# Designing a minibinder against the molybdopterin synthase catalytic subunit

The target was the catalytic subunit of molybdopterin synthase from Verrucomicrobiota.

Target sequence: MVNPVCEVFLTDSHIAAPAESVPGETGAVVDFWGVVRGLEGNAEITGIEYEANRAMAEYQLRAIAEEAAITFELKQIIICHRIGFVATGEASLLVRVGTGHRAAAFRAIEEVVDELKRRAPIWKHPQFRVGSSGESGARSSSLVLADSPPA

Starting 77-residue minibinder: DEERLDLDARIDKGGKKLYFRLEITRKDGKTRATLYFSSEDPDSDIFYVIEVLFPEKVSFEEVMEEFMKLVKAFLSF

Predicted structure:
Amino acid sequence: MVNPVCEVFLTDSHIAAPAESVPGETGAVVDFWGVVRGLEGNAEITGIEYEANRAMAEYQLRAIAEEAAITFELKQIIICHRIGFVATGEASLLVRVGTGHRAAAFRAIEEVVDELKRRAPIWKHPQFRVGSSGESGARSSSLVLADSPPA
Amino acid sequence: DEERLDLDARIDKGGKKLYFRLEITRKDGKTRATLYFSSEDPDSDIFYVIEVLFPEKVSFEEVMEEFMKLVKAFLSF
């Protein structure tokens, strides 16, 4: 059995858009981007600091990718999450799926993002500008990942 | 020839405000779509971009329906 391309990355670098190539017999290619917002609430942030247990995060991301590839018969899946500081306007997450049937691509994206939210041990810490009154109320929360690690 | 749909909307539902922009292009037997969406929840620090390529023509209605399902799933309407 030949598995689809499953690529998983934790990186401290800018996430580049994947190649737009469409594998043969592909019915849909979907790129899902999570992007850090600028000033969108009662407090200004300059970015988000992402913290992870890297080994465990890589394990979970790969498990999620491989499970989705089987469940939805994916031809391609890429999960890339940034670790460290991600400025407003920059993407912290990319999920790419390529499927033979277009309806499966949407279900796969929904499932992968939900599983990332639930299982990946990646925590976000919004960063405020110096002199801001924004004492952080955010302790641990991932971009699209499960709620905080242990309290 | 190129067929295009561009749509911006702000939606209030149950006290939650959503912004989204949808851009769909059908050209050369392919359909490309981009959805930008965010919650206006003041505690939200992320917004989303979803880019799609279908190597066939897909109706604007089908694309819109699928995107709205994703928006509902991610924003818990």
């Amino acid at each position: 059995m030949v598995n689809p391309v499953c690529e998983v990355f934790l990186t401290d670098s800018h996430i580049a858009a994947p190649a737009e190539s469409v594998p043969g017999e592909t019915g849909a290619v979907v790129d899902f981007w999570g992007v850090v917002r600028g000033l969108e609430g009662n407090a200004e942030i300059t970015g988000i600091e992402y913290e992870a247990n890297r080994a465990m995060a890589e394990y979970q991301l790969r498990a999620i990718a491989e499970e989705a590839a089987i469940t939805f018969e994916l031809k391609q899946i890429i999960i890339c999450h940034r670790i460290g500081f991600v400025a407003t306007g920059e993407a912290s997450l990319l999920v790419r799926v390529g499927t033979g049937h277009r309806a499966a691509a949407f279900r796969a994206i929904e499932e992968v993002v939900d599983e990332l939210k639930r299982r990946a041990p990646i925590w976000k810490h919004p960063q405020f500008r110096v002199g801001s009154s924004g004492e952080s109320g955010a302790r641990s929360s991932s971009l699209v990942l499960a709620d905080s690690p242990p309290a | 020839d190129e067929e295009r749909l561009d749509l911006d909307a702000r939606i209030d539902k149950g006290g939650k405000k959503l912004y989204f922009r949808l851009e769909i292009t059908r050209k050369d037997g392919k359909t490309r779509a981009t959805l930008y969406f965010s919650s206006e929840d003041p505690d939200s620090d992320i917004f989303y971009v979803i880019e799609v390529l279908f190597p066939e023509k897909v109706s604007f209605e089908e694309v819109m329906e699928e995107f709205m399902k994703l928006v509902k799933a991610f924003l818990s309407f």

All structures here were computed, and each mutation's effect was judged from the predicted interface rather than measured.

## The binder's fourth strand and its neighbours

The first mutant, D41R+I50R, was predicted to be severely damaging. Binder I50, on the fourth strand, had rested against the target's F32, while D41, in a loop, only grazed the target's R37. The mutant could not be placed on the target with confidence. A charge forced against an aromatic ring seemed the likelier cause, though R41 may also have repelled R37.

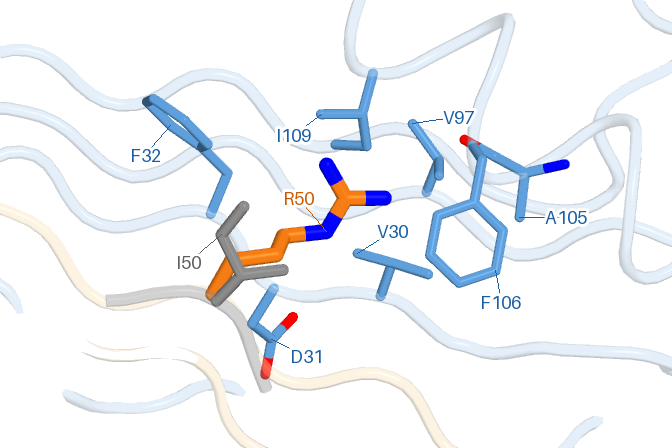
I50R near target V30, F32 and I109, with the mutant laid onto the earlier pose; in the close-ups the old side chain is gray, the new one orange and the target's residues blue. Throughout, dashed lines are the polar contacts of just the one model drawn; a bond that most other predictions lack is treated as absent in the text.

For S39W+V52Y, the prediction was heavy damage relative to the starting design. Binder V52 had fitted against target V30 and F106, and S39 had hydrogen-bonded to target R37 through a backbone contact. No reliable complex emerged. Both replacements were much larger than the originals, so crowding at either site could have been responsible.

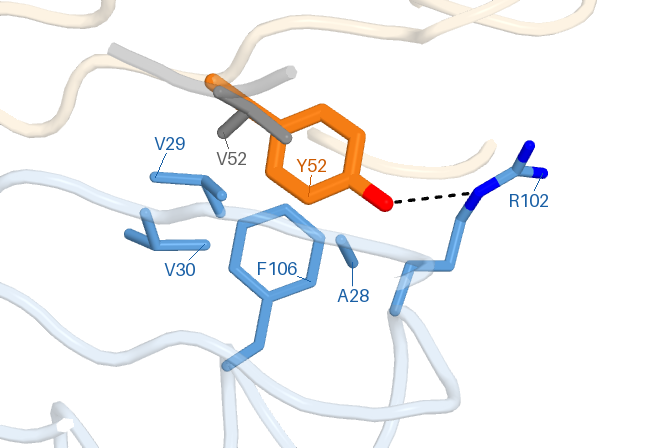
V52Y beside target V30, R102 and F106.

I50K+E62D was also predicted to be very damaging. It put another positive charge where binder I50 had met target F32, and shortened the helix glutamate that formed a salt bridge with target R102. The binding mode became uncertain. Together with I50R, this suggested that position 50 needed a nonpolar side chain, although neither substitution was tested alone.

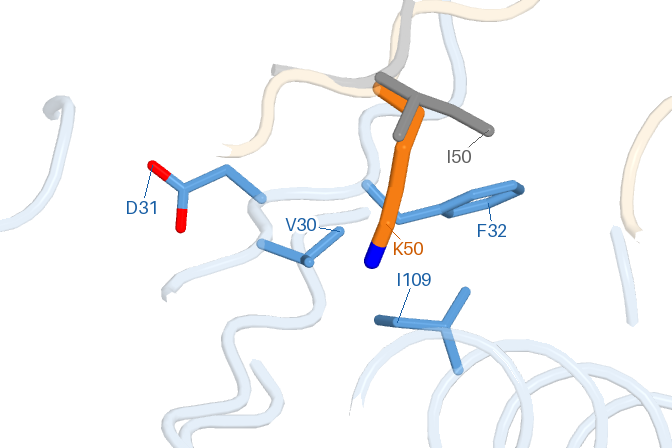
I50K near target V30, F32 and I109, with the mutant laid onto the earlier pose.

## The binder helix and the far end of the strand

L53D+F74M proved strongly damaging in the prediction, which offered no trustworthy pose. Binder L53 had paired its backbone with target V29, and F74, on the helix, had lain against target F32, E110 and V113. Aspartate is a poor strand former and might have loosened the pairing, while a flexible methionine might have filled the ring's space badly.

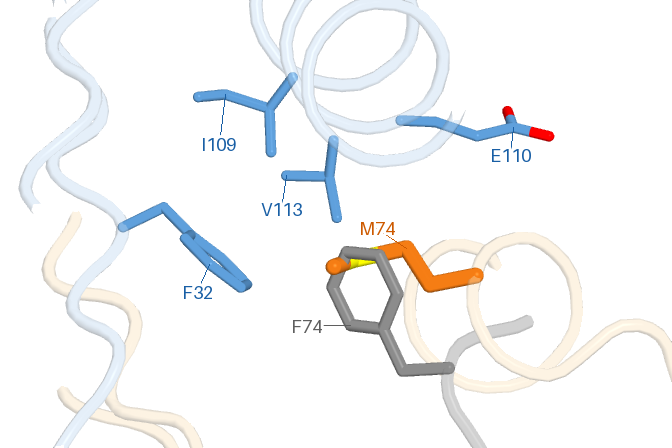
F74M among target F32, I109, E110 and V113.

Severe damage was predicted for E62R+F67R. Binder E62 had neutralized target R102, and F67 had contacted target F106. The mutant had no dependable placement to inspect, but the chemistry looked unfavourable at both sites: one arginine would face a like charge, and the other would replace an aromatic partner of F106.

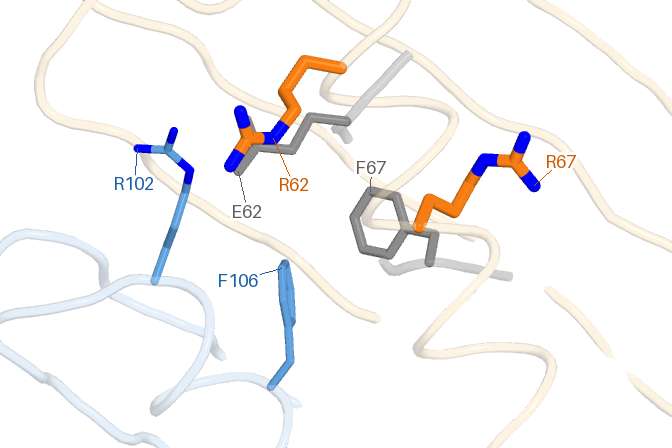
E62R and F67R with target R102 and F106.

L53K+A73K was predicted to be advantageous and became the running best. Binder K53 kept the backbone pairing with target V29 and added a salt bridge to target E20, despite lying near the positive R96. On the helix, A73 had touched target E110, whereas the longer K73 reached D114 and formed a salt bridge. Each lysine found an acidic partner, so either or both could have supplied the gain.

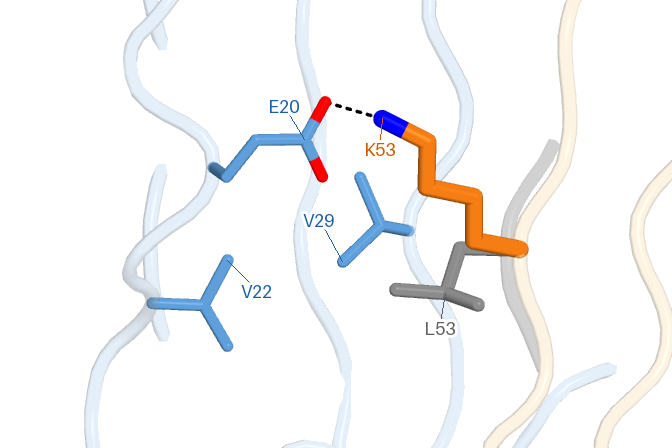
L53K with target E20, V22 and V29.

## Around target R102 and F106

Against this new running best, E56Q+V58G was predicted to be highly damaging. In the loop after the fourth strand, binder E56 had formed a salt bridge with target R102, and V58 had leaned on the same arginine. Neither replacement held a steady contact, and the binder shifted. Some contacts appeared elsewhere, including a hydrogen bond from binder Y48 to target K117, but others to target W33 and A28 went. The loop had probably helped hold this end in place.

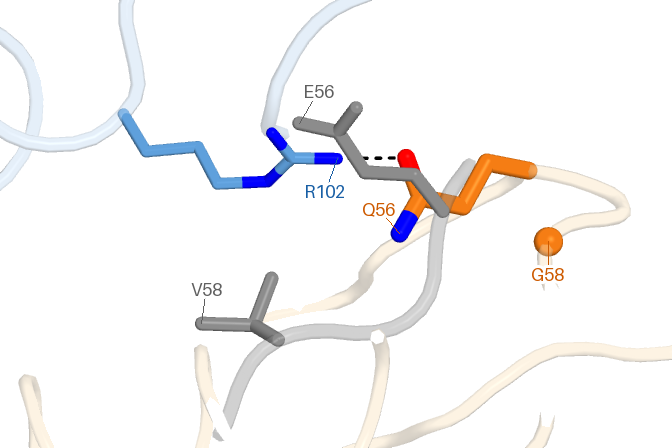
E56Q and V58G beside target R102.

K16Y+E56Y was predicted to be tolerated, with no real change, and the running best stayed. Binder position 16 had no lasting target contact before or after. Y56 gave up the salt bridge but lay against target R102 and G27 and hydrogen-bonded to the G27 backbone. The negative charge at 56 thus appeared dispensable when other contacts replaced it.

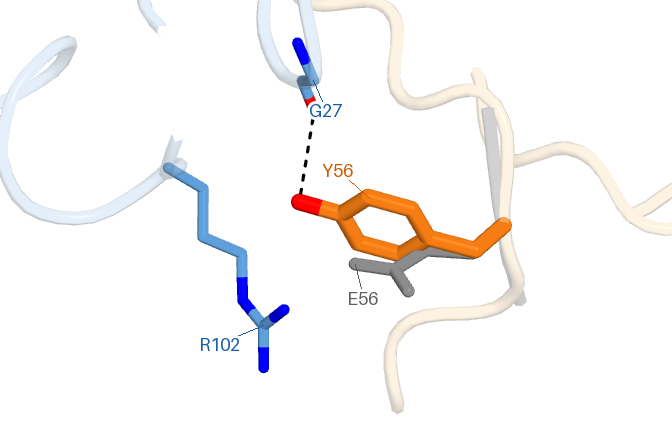
E56Y with target G27 and R102.

A large predicted loss made L70Q+L75R damaging. Binder L70 had sat against target F106 and E110; Q70 still touched both and even hydrogen-bonded to E110. Position 75 made no steady target contact in either form. The contacts alone did not explain the result. Perhaps a polar amide was costly beside F106, or R75 disturbed the binder's own fold.

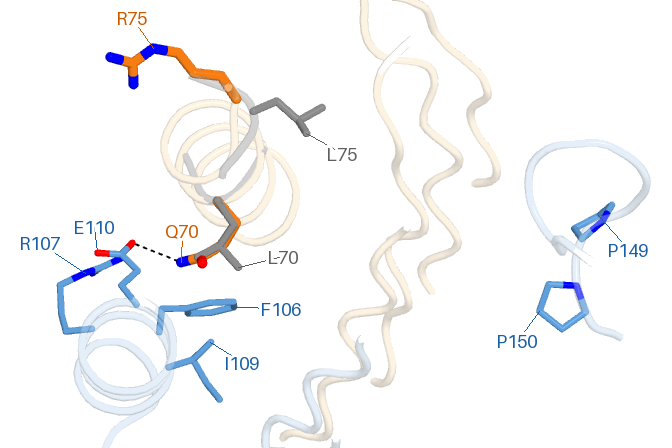
L70Q and L75R, with target F106, R107, I109 and E110 drawn.

## The paired strands and their flanking loops

P42F+E51K was predicted to be damaging, though less drastically. Binder K51 kept the backbone pairing with target D31 and removed the repulsion between the two acids, but lost E51's hydrogen bond to target W33. F42 gave up the proline's faint contact with target L39, E40 and G41. Binder S39, V49 and E66 also lost their contacts with target R37, W33 and R107, respectively. Relieving the charge clash apparently did not make up for these losses.

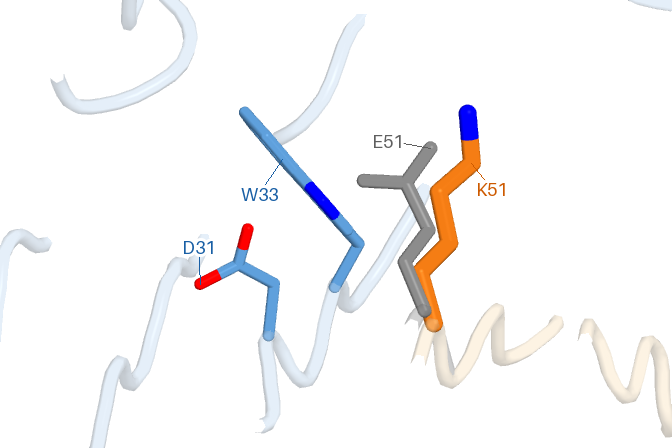
E51K beside target D31 and W33.

The prediction for D45M+P55E was advantageous, and this mutant became the running best. Binder D45 had touched target I48 and formed a salt bridge with K124. M45 traded that bridge for nonpolar contact with target I45, I48 and P126, while keeping its backbone bond to R37. At the strand's other end, E55 stayed against target G27 and added a backbone hydrogen bond to it; unlike proline, glutamate has an amide hydrogen to offer. Both changes were plausible contributors.

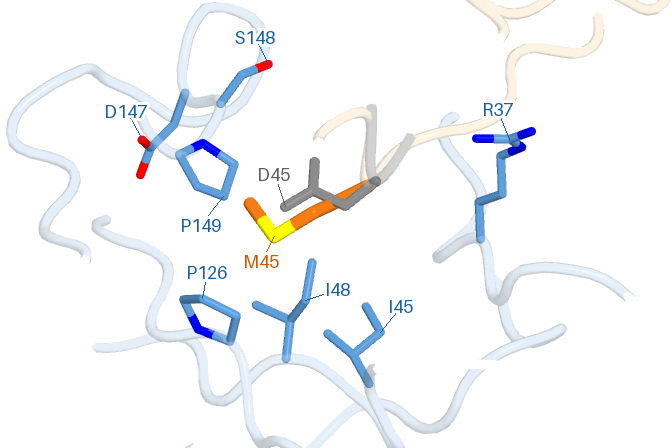
D45M with target R37, I45, I48 and P126.

Y48N+E56K was predicted to do major damage to that design. Binder N48 still touched target F32, but offered far less surface than tyrosine. K56 turned the salt bridge with target R102 into a meeting of like charges, and binder S39 lost its bond to target R37. Since tyrosine had been accepted at 56, repulsion or the smaller residue at 48 explained this better than the missing bridge alone.

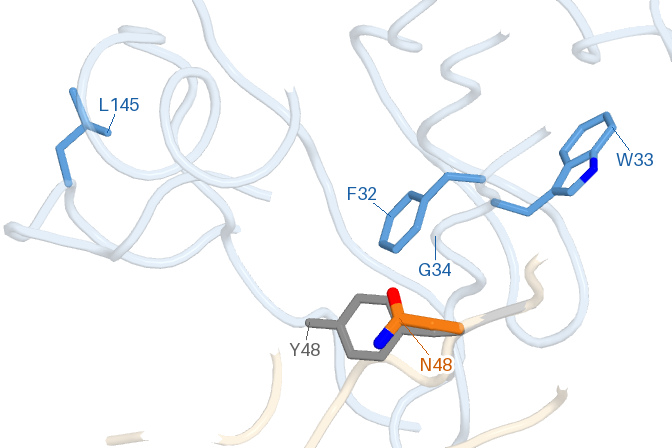
Y48N near target F32, W33 and G34.

K16R+M45I came out as tolerated in the prediction, but was not carried forward. Binder position 16 again made no steady contact. The binder's new isoleucine kept the backbone bond to target R37 and the contacts with target I45 and I48, exchanging P126 for L39. This patch seemed to accept hydrophobic side chains of different shapes.

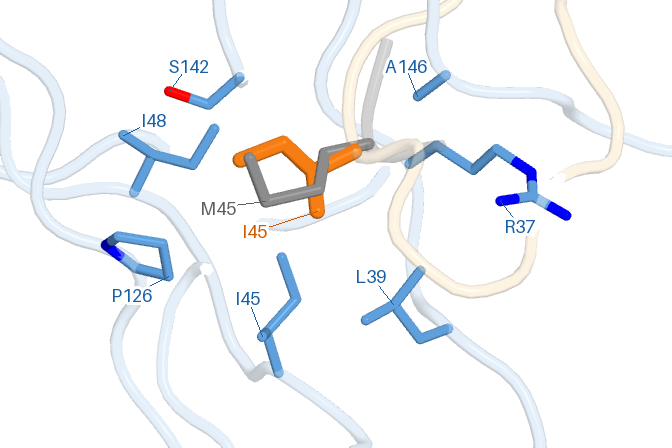
M45I among target L39, I45, I48 and P126.

## The binder's tail, the R37 region and the aromatic contacts

S76N+F77Y was likewise predicted to be tolerated, leaving the running best unchanged. Neither the old nor the new residues at the binder's C terminus engaged the target steadily, which probably explained the indifference.

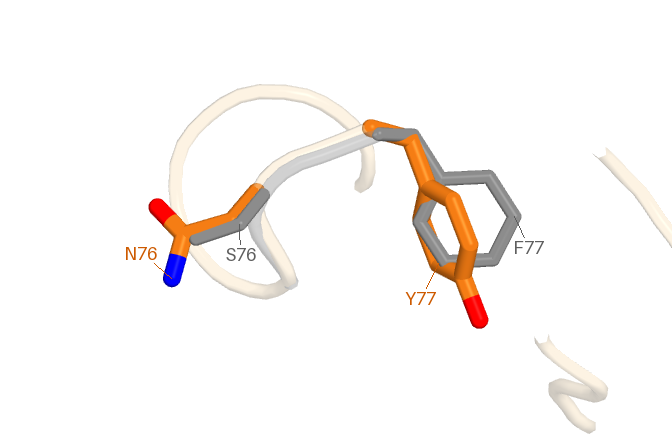
S76N and F77Y, with no target residue close enough to be drawn.

With S39E+I46K, the predicted effect was sharply damaging. Binder E39 preserved the backbone-mediated bond to target R37. I46, however, had nestled against target G34 and V35, and K46 left them and merely brushed R37. The lost nonpolar contact at the start of the fourth strand was the more evident explanation, although E39 could have contributed.

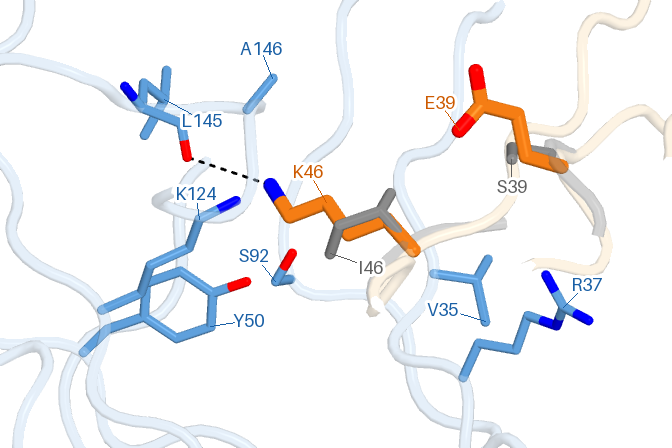
I46K and S39E, with target V35, R37, Y50 and K124 drawn.

F54G+E66K was predicted to be seriously damaging. Binder F54 had filled the space among target A28, R102 and F106, whereas glycine only skimmed G27, and neighbouring E55 lost its backbone bond. K66 still touched target F106 but lacked E66's salt bridge to R107. A new bridge from binder K73 to target E110 did not compensate. The emptied space and the charge reversal may both have mattered.

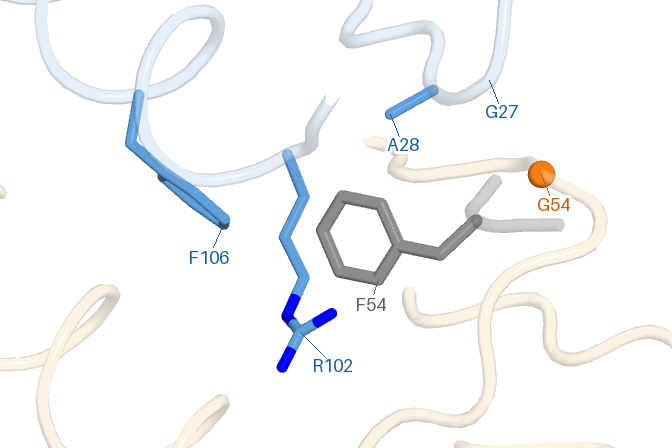
F54G with target G27, A28, R102 and F106.

The computed outcome for V58Y+F74Y was very damaging. Binder Y58 still lay against target R102, but Y74 kept only V113 and lost target F32. The binder moved, and its E66 no longer bridged to target R107. The added hydroxyl may have been unwelcome in the nonpolar site at 74, or the bulk at 58 may have displaced the binder.

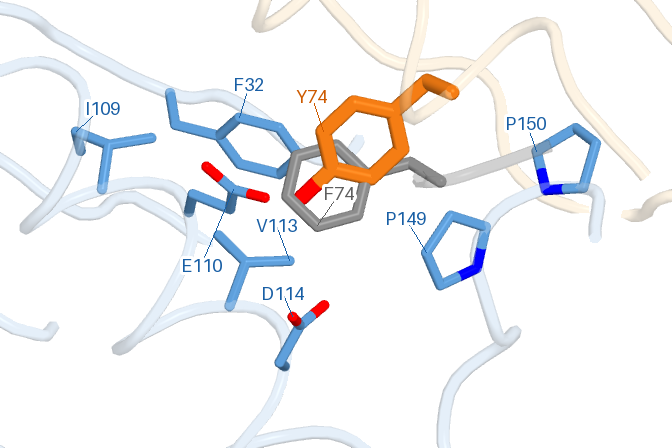
F74Y among target F32, I109, E110 and V113.

S38A+E40L was predicted to be tolerated, about level with the running best, and was not kept. Binder S38 and E40 had only glancing contact with target R37, and their replacements made no steady contact, so little seemed to have been lost.

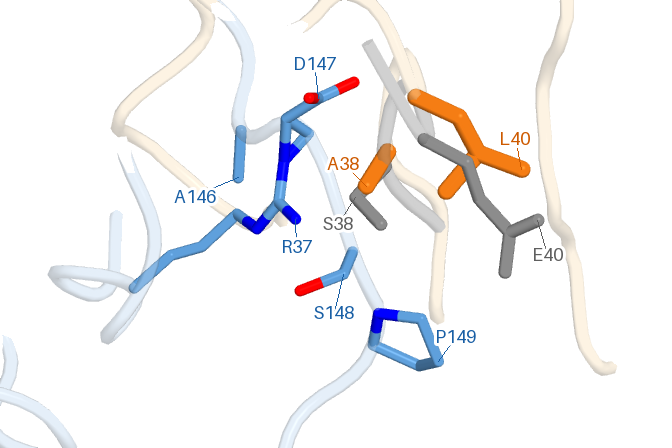
S38A and E40L, with target R37 and A146 to P149 drawn.

## What the target wants from a binder

The best design overall carried D45M+L53K+P55E+A73K. It was predicted to improve on the start, with a confidently modelled interface.

Final sequence: DEERLDLDARIDKGGKKLYFRLEITRKDGKTRATLYFSSEDPDSMIFYVIEVKFEEKVSFEEVMEEFMKLVKKFLSF

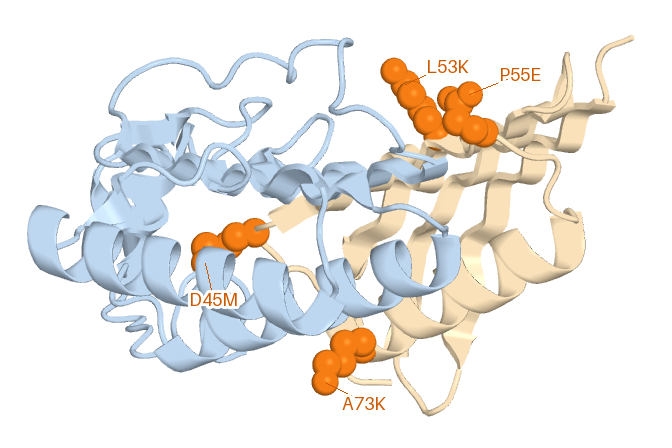
The whole final complex, with the target pale blue, the binder pale orange and the side chains that differ from the start as orange spheres.

The predictions favoured a binder that paired edge to edge with the target's strand, binder residues 45 to 55 running antiparallel to target R37 through G27. Along it, they favoured nonpolar or aromatic side chains: I46 at target G34 and V35, Y48 and I50 at F32, V52 at V30 and F106, and F54 at A28, R102 and F106. On the binder helix, F67 and L70 covered target F106, and F74 met F32 and V113. Because mutations came in pairs, these individual preferences remained inferences.

Around this core, the predictions favoured complementary charge: binder E62 and E66 facing target R102 and R107, and K73 facing D114. Position 56 accepted glutamate or tyrosine, with V58 alongside against R102. Methionine or isoleucine suited position 45, and a residue at 55 able to bond its backbone to target G27 accompanied a predicted gain. K53 was retained, though its bridge to target E20 did not persist in the final model. Positions 16, 38, 40, 76 and 77 accepted the changes tried.

The predictions argued against charged or polar replacements in the hydrophobic core, much larger or smaller side chains there, and positive charge facing target R102 or R107. Even the hydroxyl added at binder position 74 came with a large predicted loss.